A phenylalanine on a helix near the C-terminus is the landmark of this site, which spreads across neighboring strands and loops. It belongs to a toxin-antitoxin system YwqK family antitoxin from Flavobacteriaceae.

The target sequence, possibly one domain of the protein: MRLSLFILASSLLLSCNNIPEAILLANTEKVDTLDVNEYTHVIDKKNRRGYVTAENEVMNGRYVITREGTMTQEFTIEGGFLHGTLIQYYDTGSPERIETYKKSVQHGPVTSYYRSGAIRSESSYVNGEEADERVEYTEDGTVSRKIEIKDGIRYDHQYINGNRAGSMFEKTIEGVTYDLIVKYDAFGTVQLIMGKIKSDTSPILYIFDETFTEIEHFNVEENPLKARQYFALIQG

The starting design, a 71-residue minibinder: EEDDDDDDDELEEELEKVFEEIEKAFLKLIFLDKSDNPDTEEAVRKAFKEFFSYLKKYFIARIEYRRRRQR

The two are predicted to dock like this:
């Protein structure tokens, strides 16, 4: 395409003084439609997916991909590689997922959608790897889950109607790393912090207050009724 | 094709299934036959790890159940 544009521009310059605008018009707003059988990909030396037509021509421009007449994807190719947004469609034609690429490497925002068009999740990629932070929503737009990094700790928070209901994370307390569950009440107050030592598989449960000061610990084998009482708090 | 009753039934079944796995792991932890193998600390550690893993799974599933019921 660039070579064809260059050749066309050269020819028009010899015969006309509006060649740049005509060349721009020839390259703008063009979206090619291809069936899934009309293109393929190859892996280059850098393990990147390169896109070519069935005639082995390097793809360049914006494409809508169909399968048996139904739109499935829409994406931009620069010099054979994905660049910018890739849209995955539901069979209804509404977006299911929008991804961001840089030279066929996933890089930038990722948004997924319910069939209704409401946002289902938001995350991002950095150089092919999903970033740690993520937000998930119910179909009415309310946050249902949030993964965030705070002070080096990866928190996995669960929400009910915008209120935090639970959290799970690993935390080092006085040199010991615990695998923790936090339950909140309907007012957002810590109701229970319970966990085990991450590396130690001994049957010991630990209970903390909201400042992460130990309230107690006990052996589940020796205190099965107490274990069930704490377990009931997780249920309720 | 969206059936709220079927979705609620599937979630309730998943909750009951995970709860049964917690109970199985808990009973295994408490009632491991130590008379035949008195130093089976490895089996106890595995049972506790399994118990705690299912407890976390149940916690998340229970929150999702409450979320759907409060919508």
């Amino acid at each position: 395409m660039r070579l064809s544009l260059f050749i066309l521009a050269s020819s028009l310059l010899l015969s006309c003084n509006n060649i740049p605008e005509a060349i721009l018009l020839a390259n703008t707003e063009k979206v090619d439609t291809l069936d899934v059988n009309e293109y393929t990909h190859v892996i280059d030396k850098k393990n990147r997916r390169g896109y070519v037509t069935a005639e082995n021509e390097v793809m360049n421009g914006r494409y809508v991909i169909t399968r048996e007449g139904t739109m499935t994807q829409e994406f931009t190719i620069e010099g054979g590689f994905l660049h910018g947004t890739l849209i995955q469609y539901y069979d209804t034609g509404s977006p299911e997922r929008i991804e961001t690429y840089k030279k066929s490497v996933q890089h930038g925002p990722v948004t997924s959608y319910y069939r209704s068009g409401a946002i289902r999740s938001e995350s991002s990629y950095v150089n092919g790897e999903e970033a740690d932070e993520r937000v998930e929503y119910t179909e009415d737009g309310t946050v249902s889950r949030k993964i965030e990094i705070k002070d080096g700790i990866r928190y996995d928070h669960q929400y009910i109607n915008g209120n935090r209901a639970g959290s799970m994370f690993e935390k080092t307390i006085e040199g010991v790393t615990y695998d923790l569950i936090v339950k909140y009440d309907a007012f957002g107050t810590v109701q229970l912090i319970m966990g085990k030592i991450k590396s130690d598989t001994s049957p010991i449960l630990y209970i903390f207050d909201e400042t992460f000061t130990e309230i107690e610990h006990f052996n589940v084998e020796e205190n099965p009724l107490k274990a069930r009482q704490y377990f009931a708090l997780i249920q309720g | 094709e969206e059936d709220d009753d079927d979705d609620d039934d599937e979630l309730e079944e998943e909750l009951e299934k995970v709860f049964e796995e917690i109970e199985k792991a808990f009973l295994k932890l408490i009632f491991l036959d130590k008379s035949d193998n008195p130093d089976t600390e490895e089996a106890v550690r595995k049972a506790f790890k399994e118990f705690f893993s299912y407890l976390k799974k149940y916690f998340i599933a229970r929150i999702e159940y409450r979320r759907r019921r409060q919508r």

Every verdict on binding here, like every structure, came from prediction rather than measurement. Each candidate was built on the best design so far, called the template. Residues numbered up to 71 are the binder's, and higher numbers are the target's.

## Positions 26 and 67

Relative to the template, F to Q at position 26 with R to L at position 67 greatly weakened the predicted association. F26, on the binder's first helix, had rested against V220, P224, A227 and R228. R67, on the second, had hydrogen-bonded to Q158 and the backbone of S144 and Y159, which a leucine side chain cannot do. The candidate could not be placed reliably, and either loss may have mattered.

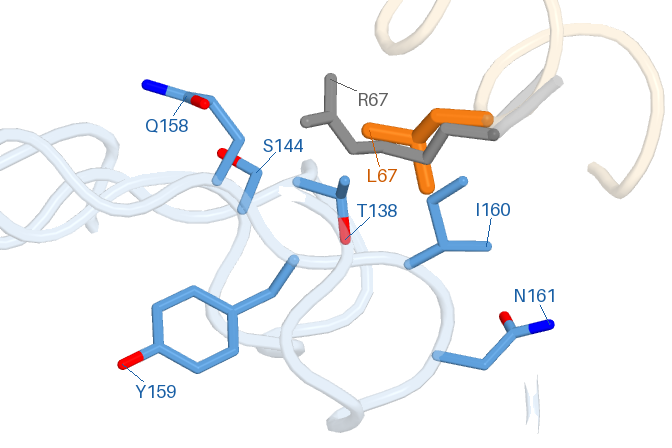
R (gray) to L (orange) at position 67, with target residues including S144, Q158 and Y159 in blue. In every panel, a dashed line is a polar contact in that particular model; the discussion ignores those that don't recur across predictions.

## Positions 30 and 34

For I to Y at position 30 with K to L at position 34, the computed outcome was negative for binding. Y30 settled against P224 and A227, but L34 gave up lysine's salt bridge to E221. The E23 bridge to R228 also vanished and F26 left V220 and P224, suggesting that the tyrosine crowded its neighbor.

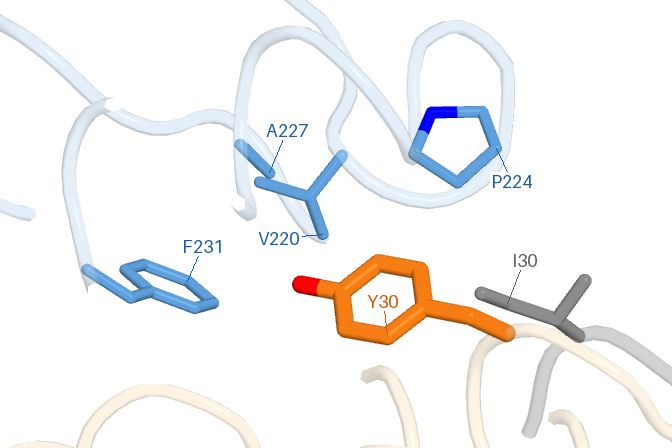
I to Y at position 30 near target P224 and A227, with the old binder laid onto the new pose.

## Positions 19 and 41

With F to Y at position 19 and E to K at position 41, binding was expected to hold. Y19 kept the contact with the landmark F231 and added Q235, while position 41 had no lasting partner with either charge. The template stayed.

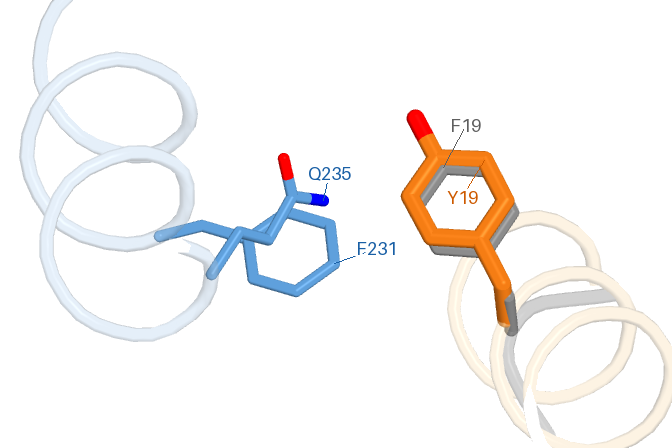
F to Y at position 19, beside target F231 and Q235.

## Positions 45 and 67

R to F at position 45 with R to H at position 67 sharply weakened the modelled association. F45 kept T201 and added D200. H67 retained the backbone bond to Y159 and found another to N161, but lost those to S144 and Q158. Arginine's reach or charge may have mattered at either position.

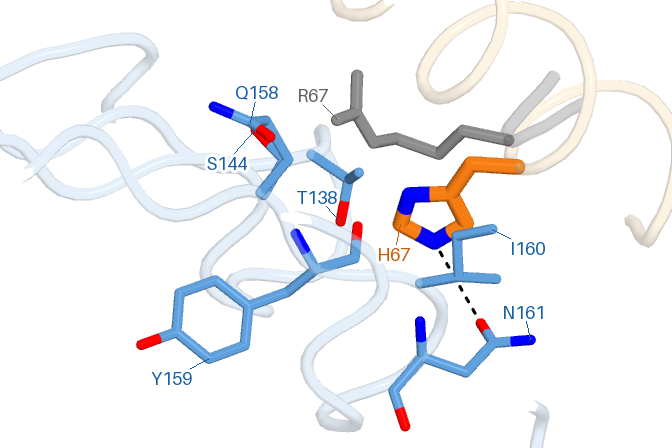
R to H at position 67, among target S144, Q158, Y159 and N161.

## Positions 23 and 58

The computed outcome of E to N at position 23 with Y to D at position 58 was flat. A hydrogen bond to R228 replaced the salt bridge, and D58 gained a hydrogen bond to Q235 as R62 lost its own. These polar trades apparently balanced, and neither replacement was kept.

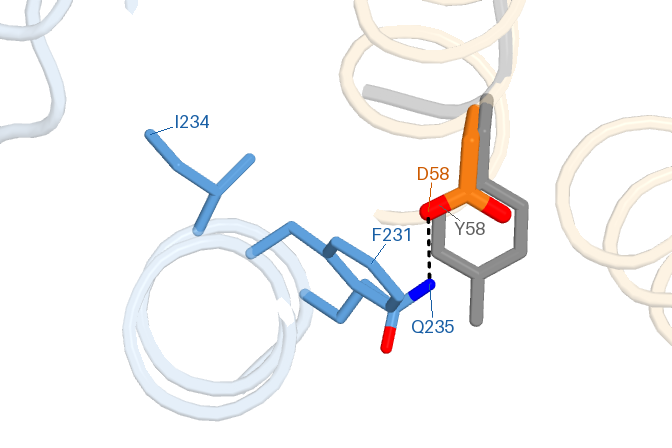
Y to D at position 58, near target F231, I234 and Q235.

## Positions 56 and 59

For K to A at position 56 with F to T at position 59, binding was expected to fall steeply. K56 had formed a salt bridge with D179, and F59 had covered G166, M168, I181, K183 and I234. No dependable complex emerged, plausibly because such short side chains could supply neither the charge nor the cover.

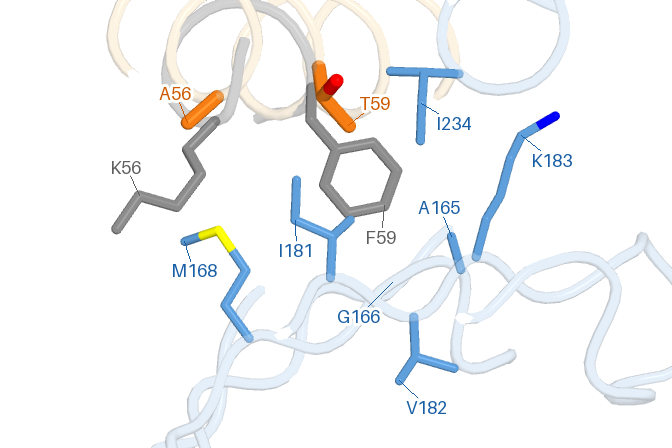
F to T at position 59 and K to A at position 56, laid onto the earlier pose near target M168, I181 and I234.

## Positions 26 and 55

F to S at position 26 with L to M at position 55 left the predicted association far weaker. M55 added M194 and I234 to leucine's contacts, but S26 lost the whole patch around P224, and F59 slipped off M168. The missing ring was the likelier cause, though it was not tested alone.

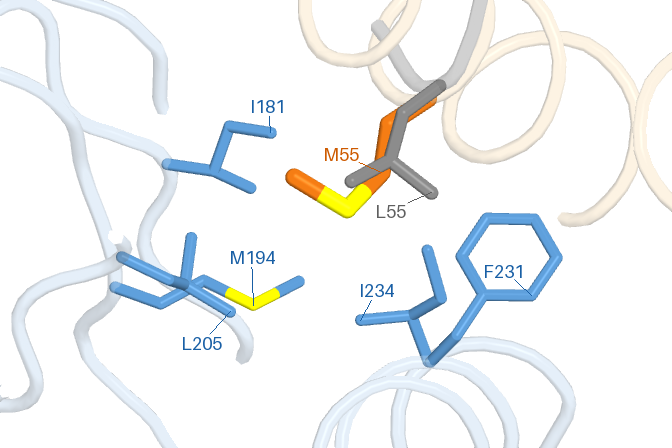
L to M at position 55, among target I181, M194, F231 and I234.

## Positions 33 and 51

For D to A at position 33 with F to W at position 51, the computed outcome was positive for binding. Neither original residue had a steady partner. A33 now leaned on E221, while W51 only grazed L205, V220 and A227. Removing a negative charge near E221 may have helped, as may the larger ring. Both replacements entered the template.

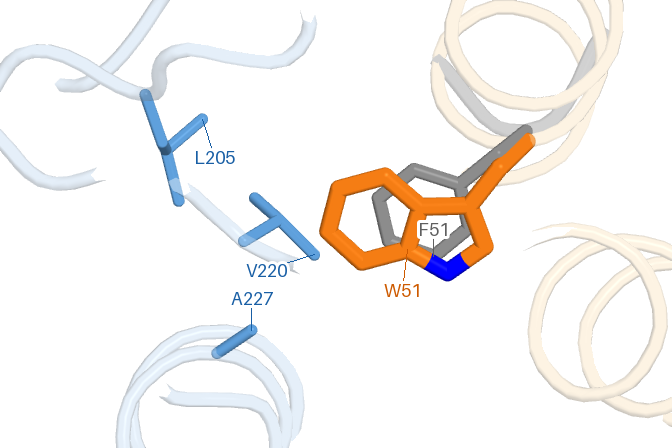
F to W at position 51, near target L205, V220 and A227.

## Positions 45 and 52

With R to Q at position 45 and F to H at position 52, binding was predicted to fall. Q45 added a hydrogen bond to T201. H52 kept D179 and K196 but lost I181, G195 and L205, so a smaller, more polar ring probably suited this partly hydrophobic surface less well.

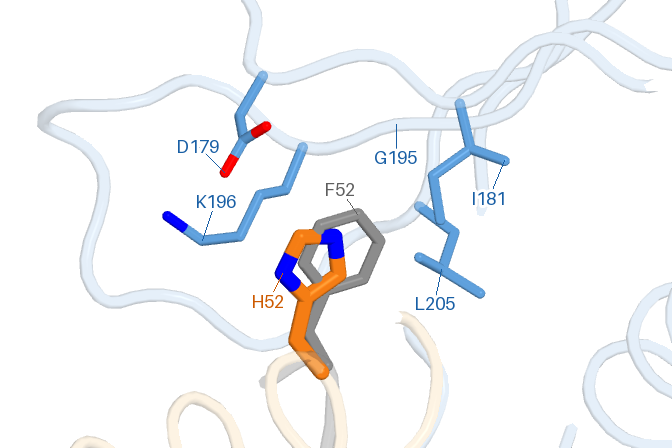
F to H at position 52, with target D179, I181, K196 and L205.

## Positions 48 and 52

F to I at position 48 with F to V at position 52 severely weakened the modelled association. F48 had lain against K196, P203, I204 and V220, with F52 alongside on the strands. Smaller branched side chains presumably could not fill that space, but there was no trustworthy pose to confirm it.

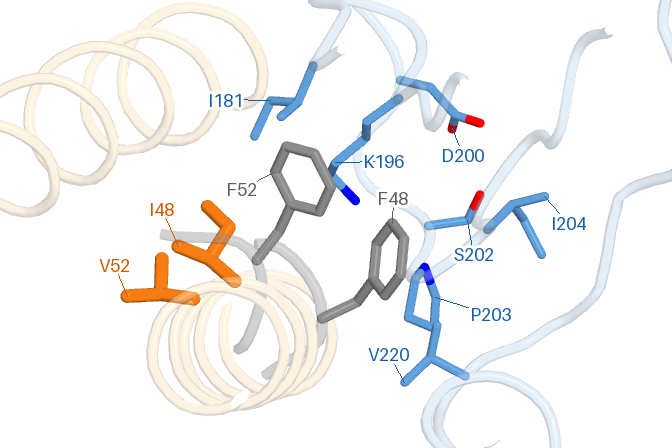
F to I at position 48 and F to V at position 52, near target I181, K196 and P203.

## Positions 48 and 55

The computed outcome of F to I at position 48 with L to Y at position 55 was strongly negative. The binder's placement was again uncertain. Losing the F48 ring could explain this, as could forcing a bulky tyrosine where L55 had met M194 and F231.

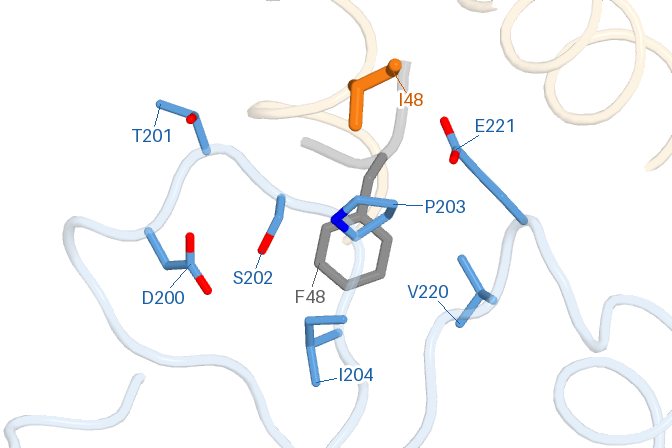
F to I at position 48, near target P203, I204 and V220.

## Positions 44 and 52

For V to S at position 44 with F to W at position 52, binding was expected to rise. S44 traded valine's contact with P203 for a hydrogen bond to E221. W52 kept all of phenylalanine's partners, reached M194 and hydrogen-bonded to D179. Tryptophan's broad ring and NH donor seemed well matched to hydrophobic residues bordering an acid. Both replacements were carried forward.

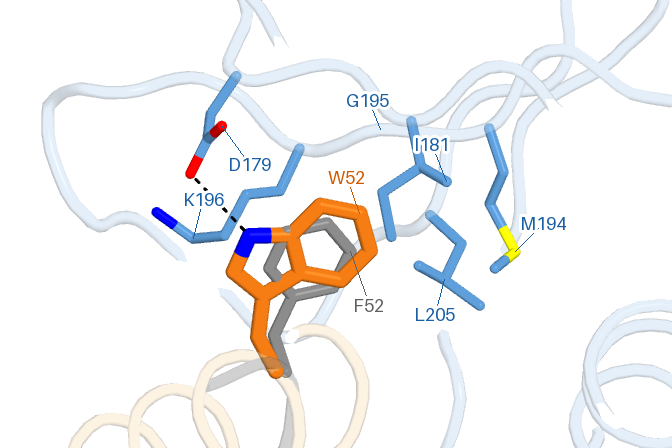
F to W at position 52, among target D179, I181, M194 and L205.

## Positions 26 and 44

Relative to the new template, F to Y at position 26 with S to I at position 44 weakened the predicted association. Y26 bonded to the backbone of P224 but lost A227. I44 swapped the E221 hydrogen bond for contact with P203, and L29 left both of those residues. Either replacement could have disturbed the fit.

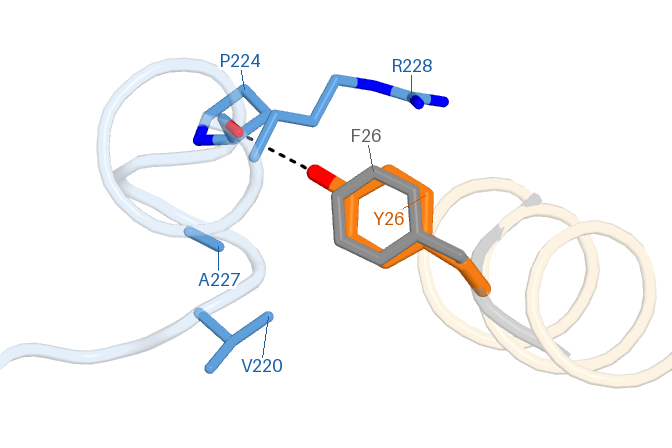
F to Y at position 26, with target V220, P224, A227 and R228.

## Positions 19 and 44

F to Y at position 19 with S to I at position 44 came out flat for computed binding, and the template stayed. Y19 remained on F231, and I44 touched P203 and E221 without serine's hydrogen bond. This tolerance suggested that Y26 had caused the preceding decline, and that W52 had contributed more than S44.

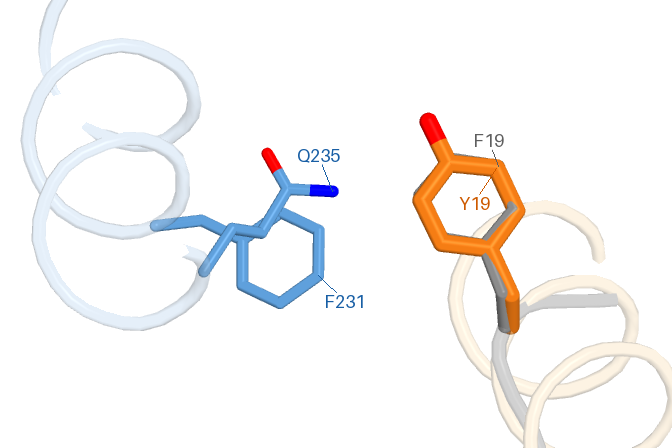
F to Y at position 19, next to target F231 and Q235.

## Positions 19 and 55

With F to Y at position 19 and L to I at position 55, binding was predicted to hold. Both residues still met F231. I55 lost M194 and F48 lost L205, apparently at little cost. Neither replacement was adopted.

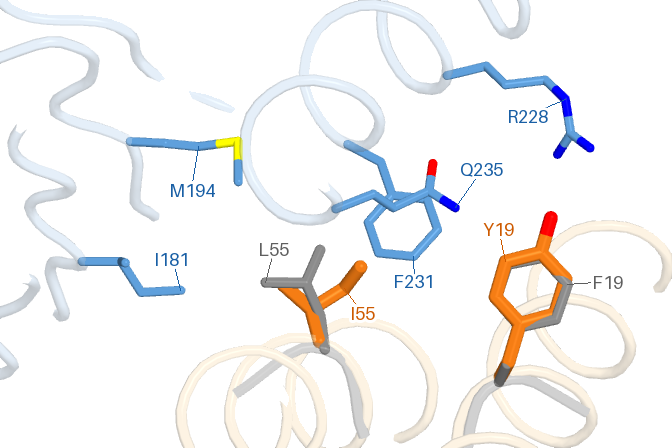
L to I at position 55 and F to Y at position 19, around target M194 and F231.

## Positions 48 and 52 revisited

F to W at position 48 with W to R at position 52 drastically weakened the predicted association, leaving no reliable pose. Tryptophan may have been too large for the place F48 held beside K196 and P203. Arginine, meanwhile, removed the ring covering I181, M194 and L205 and would have brought positive charge near K196.

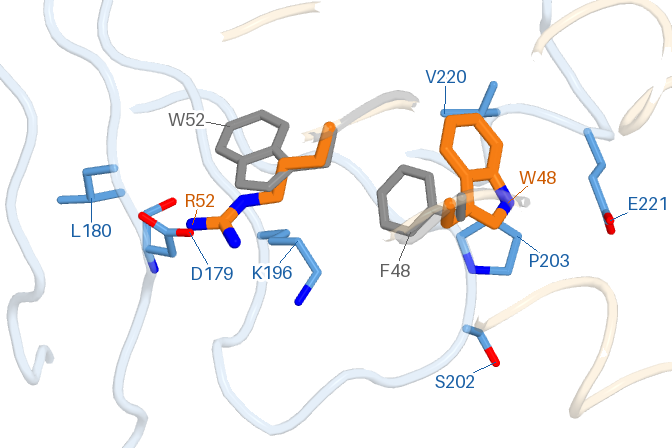
F to W at position 48 and W to R at position 52, laid onto the earlier pose near target D179, K196 and P203.

## What the predictions favored

The best design came from the twelfth candidate. It carried A33, S44, W51 and W52, had a confidently modelled interface, and was predicted to bind better than the start.

Its sequence: EEDDDDDDDELEEELEKVFEEIEKAFLKLIFLAKSDNPDTEEASRKAFKEWWSYLKKYFIARIEYRRRRQR

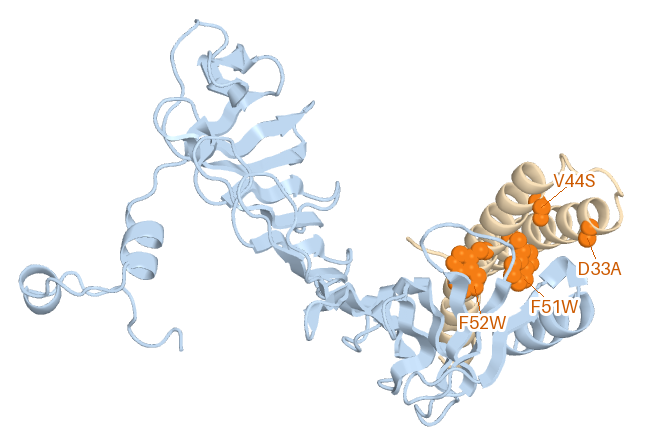
The whole final complex, with the target pale blue, the binder pale orange and side chains that differ from the start as orange spheres.

Because replacements came in pairs, the lessons for single positions are inferences. The predictions favored an aromatic core: F26 against P224 and A227, F48 by K196 and P203, F59 over M168 and I181, and W52 covering the strands while bonding to D179. Around it, they favored K56 paired with D179, R67 reaching the target's backbone, a small neutral residue at 33 and tryptophan at 51.

Position 19 accepted F or Y, 44 accepted S or I, 55 accepted L or I, and 23 and 58 tolerated polar swaps. The changes to avoid were shrinking the core rings, putting polar groups at 26 or positive charge at 52, and giving up the long basic side chains at 56 and 67.